User: The target is an N-acetyltransferase domain-containing protein from Cyanophyceae, possibly just one domain of it, and the binder is a 64-residue minibinder.

Target sequence: MFASKTPRIITRTNDEDLVLPALNQLFAKAGQPVRDLAKLEIALQNSLLFVTARILRDDAVVGFVRVTGDGVFNAAIWDFVVDPSLSNGEDIKKMLLQRLKQEIRRTGLQCSVTIFAQPEDVAFLQKANFSEDQDGIQAMALRRGLLKWRSPF

Starting binder: SEEIIEELIRIRKKKIIVEGMIKALEEADPEGSDETDDKLETLKNIRATLNEQWHRALRRLRAQ

The two are predicted to dock like this:
Amino acid sequence: MFASKTPRIITRTNDEDLVLPALNQLFAKAGQPVRDLAKLEIALQNSLLFVTARILRDDAVVGFVRVTGDGVFNAAIWDFVVDPSLSNGEDIKKMLLQRLKQEIRRTGLQCSVTIFAQPEDVAFLQKANFSEDQDGIQAMALRRGLLKWRSPF
Amino acid sequence: SEEIIEELIRIRKKKIIVEGMIKALEEADPEGSDETDDKLETLKNIRATLNEQWHRALRRLRAQ
Repeated sequence: MFASKTPRIITRTNDEDLVLPALNQLFAKAGQPVRDLAKLEIALQNSLLFVTARILRDDAVVGFVRVTGDGVFNAAIWDFVVDPSLSNGEDIKKMLLQRLKQEIRRTGLQCSVTIFAQPEDVAFLQKANFSEDQDGIQAMALRRGLLKWRSPF
Repeated sequence: SEEIIEELIRIRKKKIIVEGMIKALEEADPEGSDETDDKLETLKNIRATLNEQWHRALRRLRAQ
């Protein structure tokens, strides 16, 4: 029987087969800036772990998330992204976070975990047990003057 | 050193076999089905594990 237009998805931790241009294509599809490939490689090498989601049949990368930090006091989740053209995008987001939470437990990361999320993901993340802590440590962005030295990407 | 090289050879032989099985399933059922997809998922997870083992062995060889 032909599948119901909803492709089967698999997830992988620290995907050794990830091709960085394919990850940039995913960022671009999600309306995010593409990254310099050399910087992206360094970013992945310095991440504690990352998770990919791929379409089973063609191996296409359709979701991604990564964790940075020292792994003992703090961990930060970055680049939580799913291909917005897929009708099962919410399920893929659930799969990515489920795999990520399992990996955090398995590796024994007993530290604070914070996500830097796109605004449109906030409601989804609240259902996934993330919350804003108004009484806790606050995030403050460094203001860059009128002149920028380097693109953050 | 010789043990790591023998390990790499064994892993490569397994990767060739697994890749052939994946290709054969994809060609035999290009439309896809739940039965074929279950087999493909199993095989592609094995391939990912073999790729992990391959890279780990290479890192061990380079550390000598």

What is the site like?

Model: It combines the target's strand residues I10, R12 and T13 with loop residues K5, R8, N14, E16, D17 and L56 through D59. The binder faces it mainly with its second helix. All structures and outcomes here come from computational prediction, not measurement. The best design so far is the reference, on which each variant is built.

User: Is E41V with K44L predicted to compromise binding relative to the start?

Model: Yes, severely. In the binder's second helix, E41 forms a salt bridge with target R8 and rests against I10 and L56. Binder K44 pairs with target D59 and hydrogen-bonds to the backbone of L56 and R57. Hydrocarbon side chains cannot supply those polar bonds, and the variant has no reliable modelled placement.

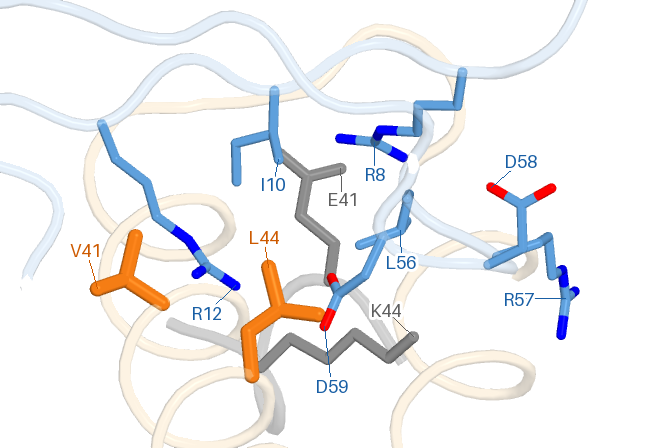
Binder K44L and E41V near target R8, L56 and D59, with old side chains gray, new ones orange and target residues blue. These views use one predicted model apiece and draw its polar contacts as dashes; the discussion ignores those that don't recur across predictions.

User: Would E41Q with K44W be expected to lose grip on the target?

Model: Yes, its predicted grip loosens greatly. Glutamine stays polar but lacks the charge to pair with target R8, and tryptophan replaces a slender cation with a bulky ring. The binding position is again uncertain, and either mutation could be responsible.

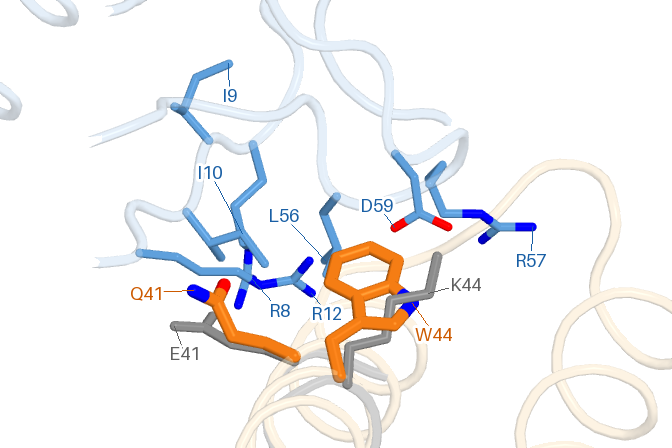
Binder K44W and E41Q, overlaid on the earlier design's pose, near target R8, R57 and D59.

User: Is predicted binding impaired by E31W?

Model: Yes, impaired. Binder loop residue E31 lies against target F2, whereas tryptophan only grazes M1, A3 and R57. The large ring apparently finds no snug home. Binder N45 gains a hydrogen bond to target R12 and binder R47 moves away from that like charge, but the variant still falls behind.

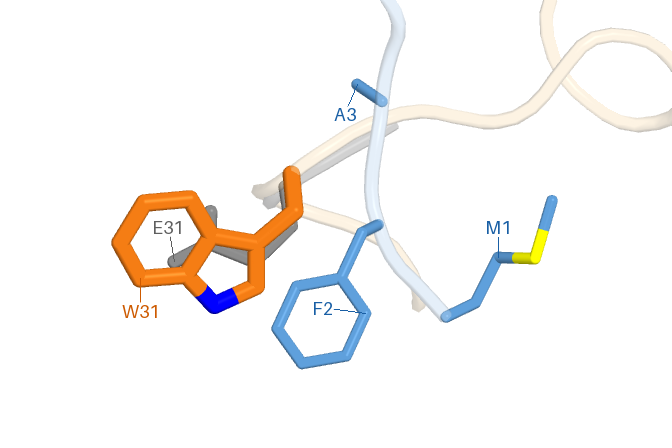
Binder E31W beside target M1, F2 and A3.

User: Choose a predicted label for E41D with K44E: beneficial, detrimental or neutral.

Model: Strongly detrimental. Aspartate keeps the charge but shortens the reach toward target R8, while glutamate puts an acid where lysine paired with target D59. Repulsion is plausible, though no dependable complex emerges to show it.

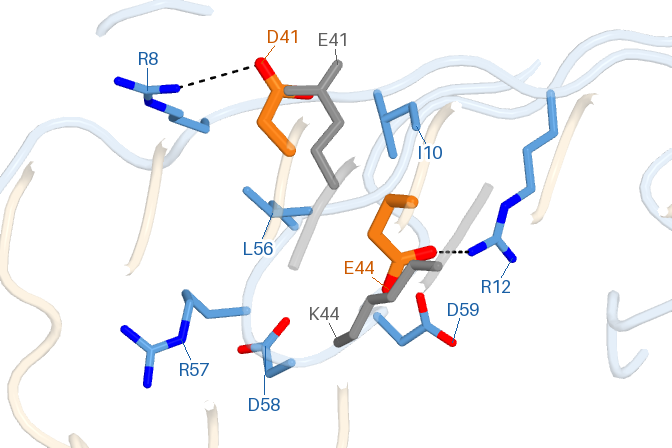
Binder K44E and E41D near target R8, R57 and D59.

User: Does N45D with N51S compromise modelled binding?

Model: No, it is an improvement, and this becomes the reference. Along the second helix, binder N45 brushes target I10, while D45 brushes R12, a suitable neighbor for an acid. Binder S51 keeps asparagine's hydrogen bond to target D17 with less bulk against it. Binder R47 also stops crowding target R12. The two mutations' contributions cannot be separated here.

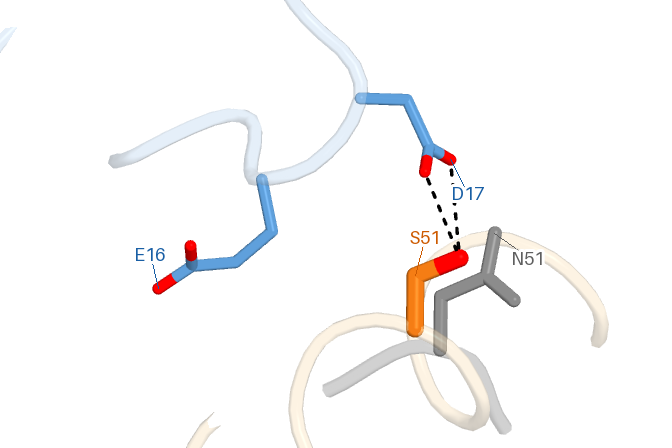
Binder N51S beside target E16 and D17.

User: Would the R47A variant lose grip in the prediction?

Model: Yes, it loosens. Alanine gives up this second-helix arginine's salt bridge to target D59 and makes no lasting contact. Binder E41 also loses target L56, and binder K44 its bond to the target's R57 backbone, suggesting that R47 steadies the surrounding interface.

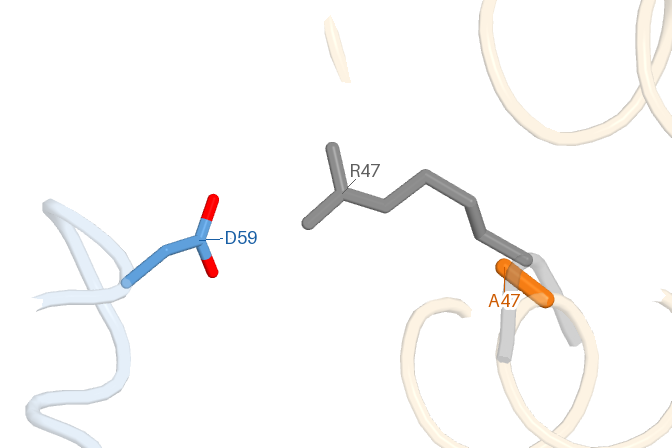
Binder R47A beside target D59.

User: Is computed binding impaired by M21K with E52Q?

Model: Not at all; it is enhanced, and both mutations join the reference. Binder position 21, in the first helix, has no stable target contact either way. In the second helix, E52 only skims target E16, another acid. Neutral Q52 settles against E16 and hydrogen-bonds to the target backbone at T13 and N14. Binder G32 also gains a backbone bond to target K5. Q52 seems the likelier cause, but is not tested alone.

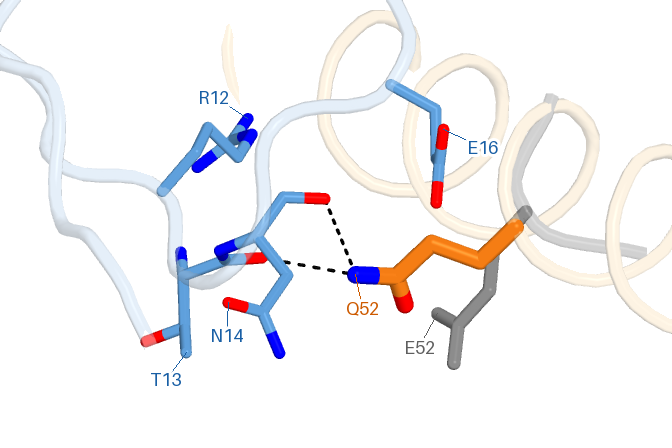
Binder E52Q near target T13, N14 and E16.

User: Which label do the predictions give E41M with S51F?

Model: Detrimental, by a wide margin. Binder M41 still touches target R8, I10 and L56 but forms no salt bridge. Binder F51 lies against target D17 without serine's hydrogen bond. Both trade a polar bond for greasy contact with a charged residue, and either could account for the drop.

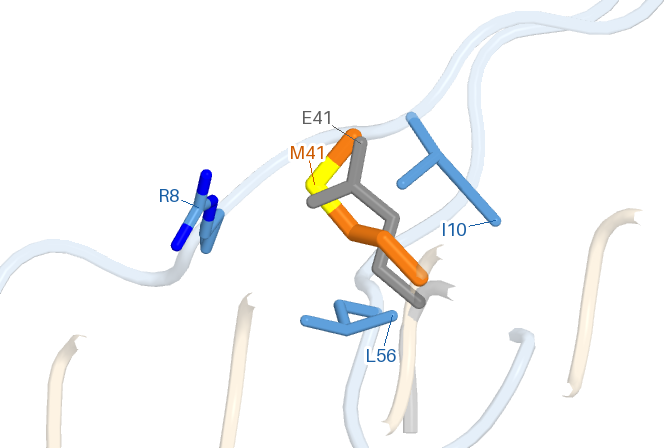
Binder E41M among target R8, I10 and L56.

User: Is D29E with S51A expected to compromise binding?

Model: Yes, it does. Binder loop position 29 keeps its backbone hydrogen bond to target R57, but A51 lacks the hydroxyl that bonds to target D17, and only grazes it and E16. The bonds from binder G32 to target K5 and binder K44 to target R57 also disappear. The missing hydroxyl may matter, though D29E could contribute.

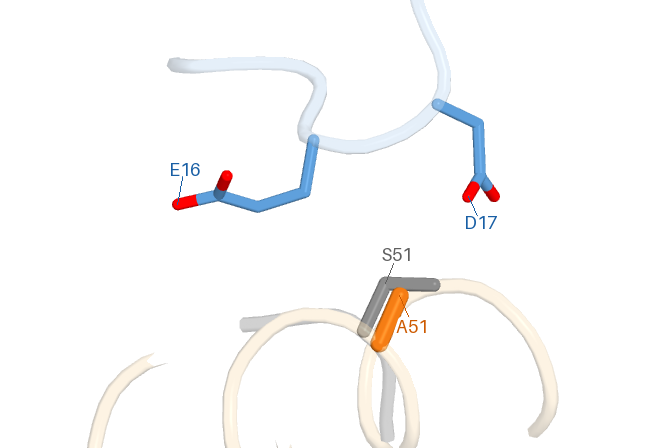
Binder S51A near target E16 and D17.

User: Would K44L alone loosen the modelled grip?

Model: Yes, greatly. Leucine nestles against target I10 and L56, and its backbone bonds to R12. Gone are lysine's salt bridge to D59 and its bonds to the L56 and R57 backbone, along with binder G32's link to target K5. This single mutation suggests that hydrophobic contact cannot replace an ammonium group serving an acid and backbone carbonyls together.

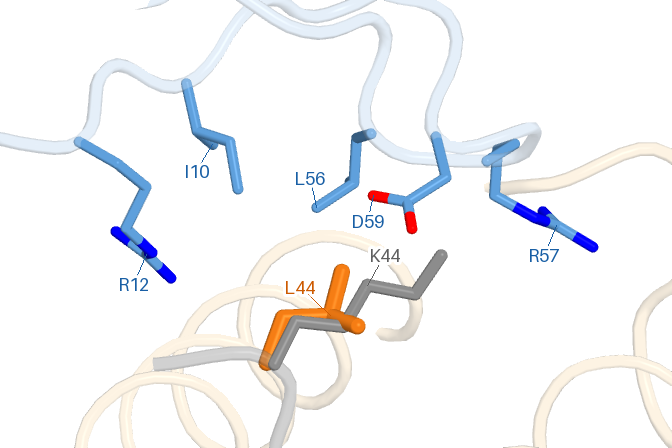
Binder K44L near target I10, L56, R57 and D59.

User: Does L40M impair predicted binding?

Model: No, it is roughly preserved, and the reference keeps leucine. In the second helix, L40 sits against target L56 and R57, while methionine retains only L56. Binder G32's bond to target K5 also goes. A flexible hydrophobic residue of similar size apparently suffices.

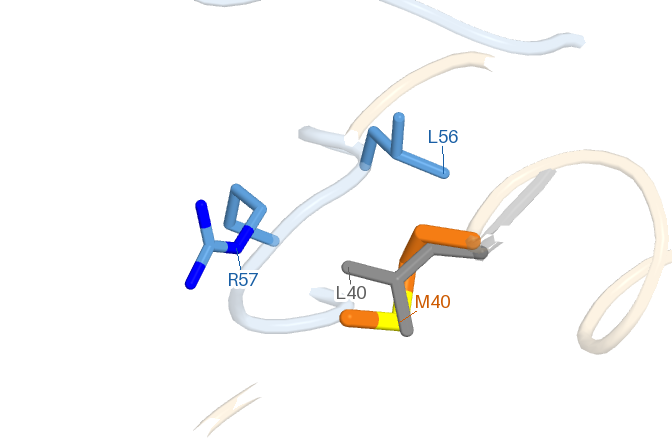
Binder L40M beside target L56 and R57.

User: Is E31T predicted to be beneficial, detrimental or neutral?

Model: About neutral, so it is not adopted. In the current reference, binder E31 only brushes target R57, and threonine does likewise. Binder G32 again loses target K5 at no evident cost. This loop position seems to accept a small polar residue more readily than tryptophan.

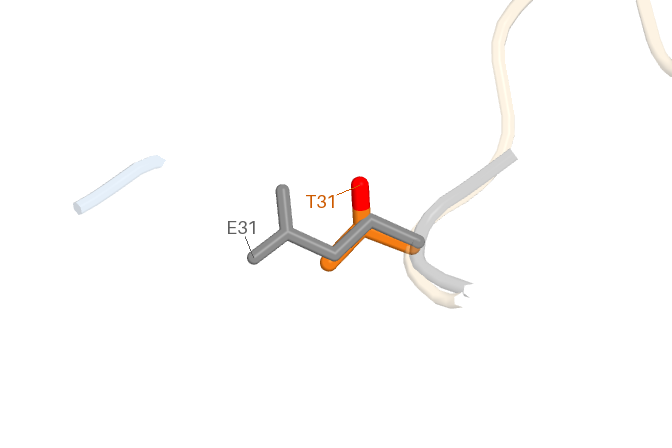
Binder E31T, with no target residue close enough to be drawn.

User: Does D38F with K44S compromise computed binding?

Model: Yes, severely. In the second helix, D38 pairs with target R8, while phenylalanine finds no consistent partner. Binder S44 hydrogen-bonds to target R12 but gives up lysine's bonds to L56, R57 and D59, and the link from binder G32 to target K5 drops out. The result fits a need for lysine at 44, although losing D38 may add to it.

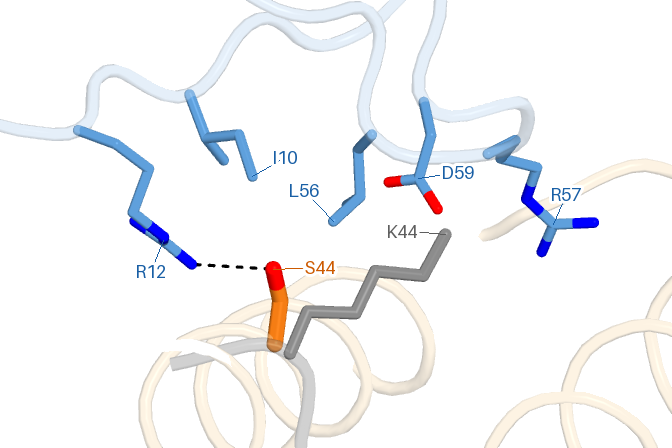
Binder K44S near target R12, L56, R57 and D59.

User: Would E26L be expected to lose grip?

Model: No, its predicted grip tightens, making it the reference. Binder E26, in the first helix, has only glancing contact with target R57, whereas leucine lies firmly against it. Arginine has a hydrocarbon stretch as well as a charged tip, so a hydrophobic neighbor may suit it better than a poorly placed acid. The gain comes despite binder G32 losing target K5.

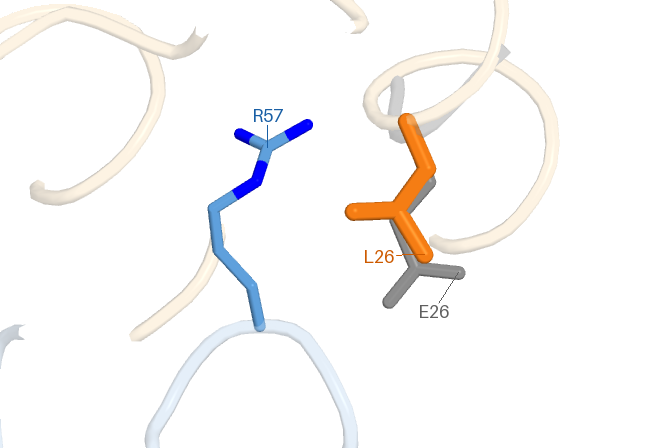
Binder E26L beside target R57.

User: Is modelled binding impaired by K15M with L40Y?

Model: Yes, heavily, and the binder has no trustworthy placement. In the reference, first-helix K15 just reaches target D17, and binder L40 fits against target L56 and R57. Tyrosine may be too bulky where methionine is tolerated, but removing the charge at 15 could also matter.

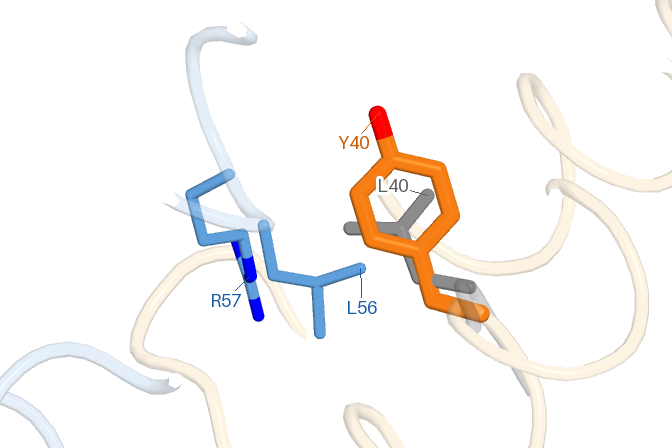
Binder L40Y near target L56 and R57.

User: Which predicted label fits S51N?

Model: Detrimental, so serine stays. Restoring asparagine keeps the hydrogen bond to target D17 and adds contact with it, but binder Q52 loses its hold on target E16. Serine may be better because it bonds to D17 while leaving its neighbor room to settle.

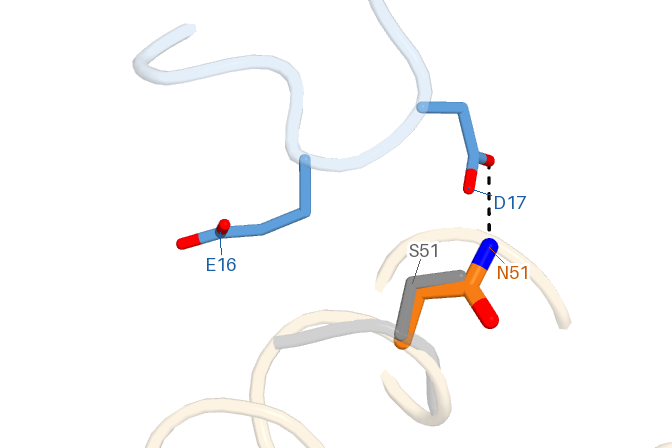
Binder S51N near target E16 and D17.

User: Which design is best overall?

Model: The one carrying M21K, E26L, N45D, N51S and E52Q. It is predicted to bind far better than the start, with a confidently modelled interface.

Final binder: SEEIIEELIRIRKKKIIVEGKIKALLEADPEGSDETDDKLETLKDIRATLSQQWHRALRRLRAQ

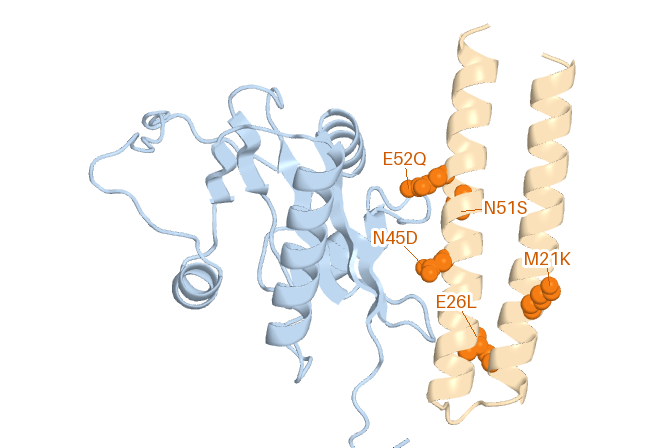
The final complex, with the target pale blue, the binder pale orange and side chains that differ from the start as orange spheres.

User: What does this target want from a binder?

Model: The predictions favor lysine at binder 44, bonding to target D59 and the L56 and R57 backbone, supported by arginine at 47. In the final model, binder acids meet the target's arginines: D34, D38 and E41 pair with R8, D37 with R57, and D45 with R12. None of these acids is tested alone.

Against target L56 and R57, the predictions favor moderate hydrophobic side chains: leucine at binder 26, and leucine or methionine at 40. By target D17 and E16, they favor a small hydrogen-bond donor, serine, at binder 51 and probably neutral glutamine at 52.

They disfavor replacing binder K44, removing R47's side chain or putting tryptophan at 31. Changing E41, or placing aromatics at 38, 40 or 51, also looks risky, though that evidence comes only from paired mutations.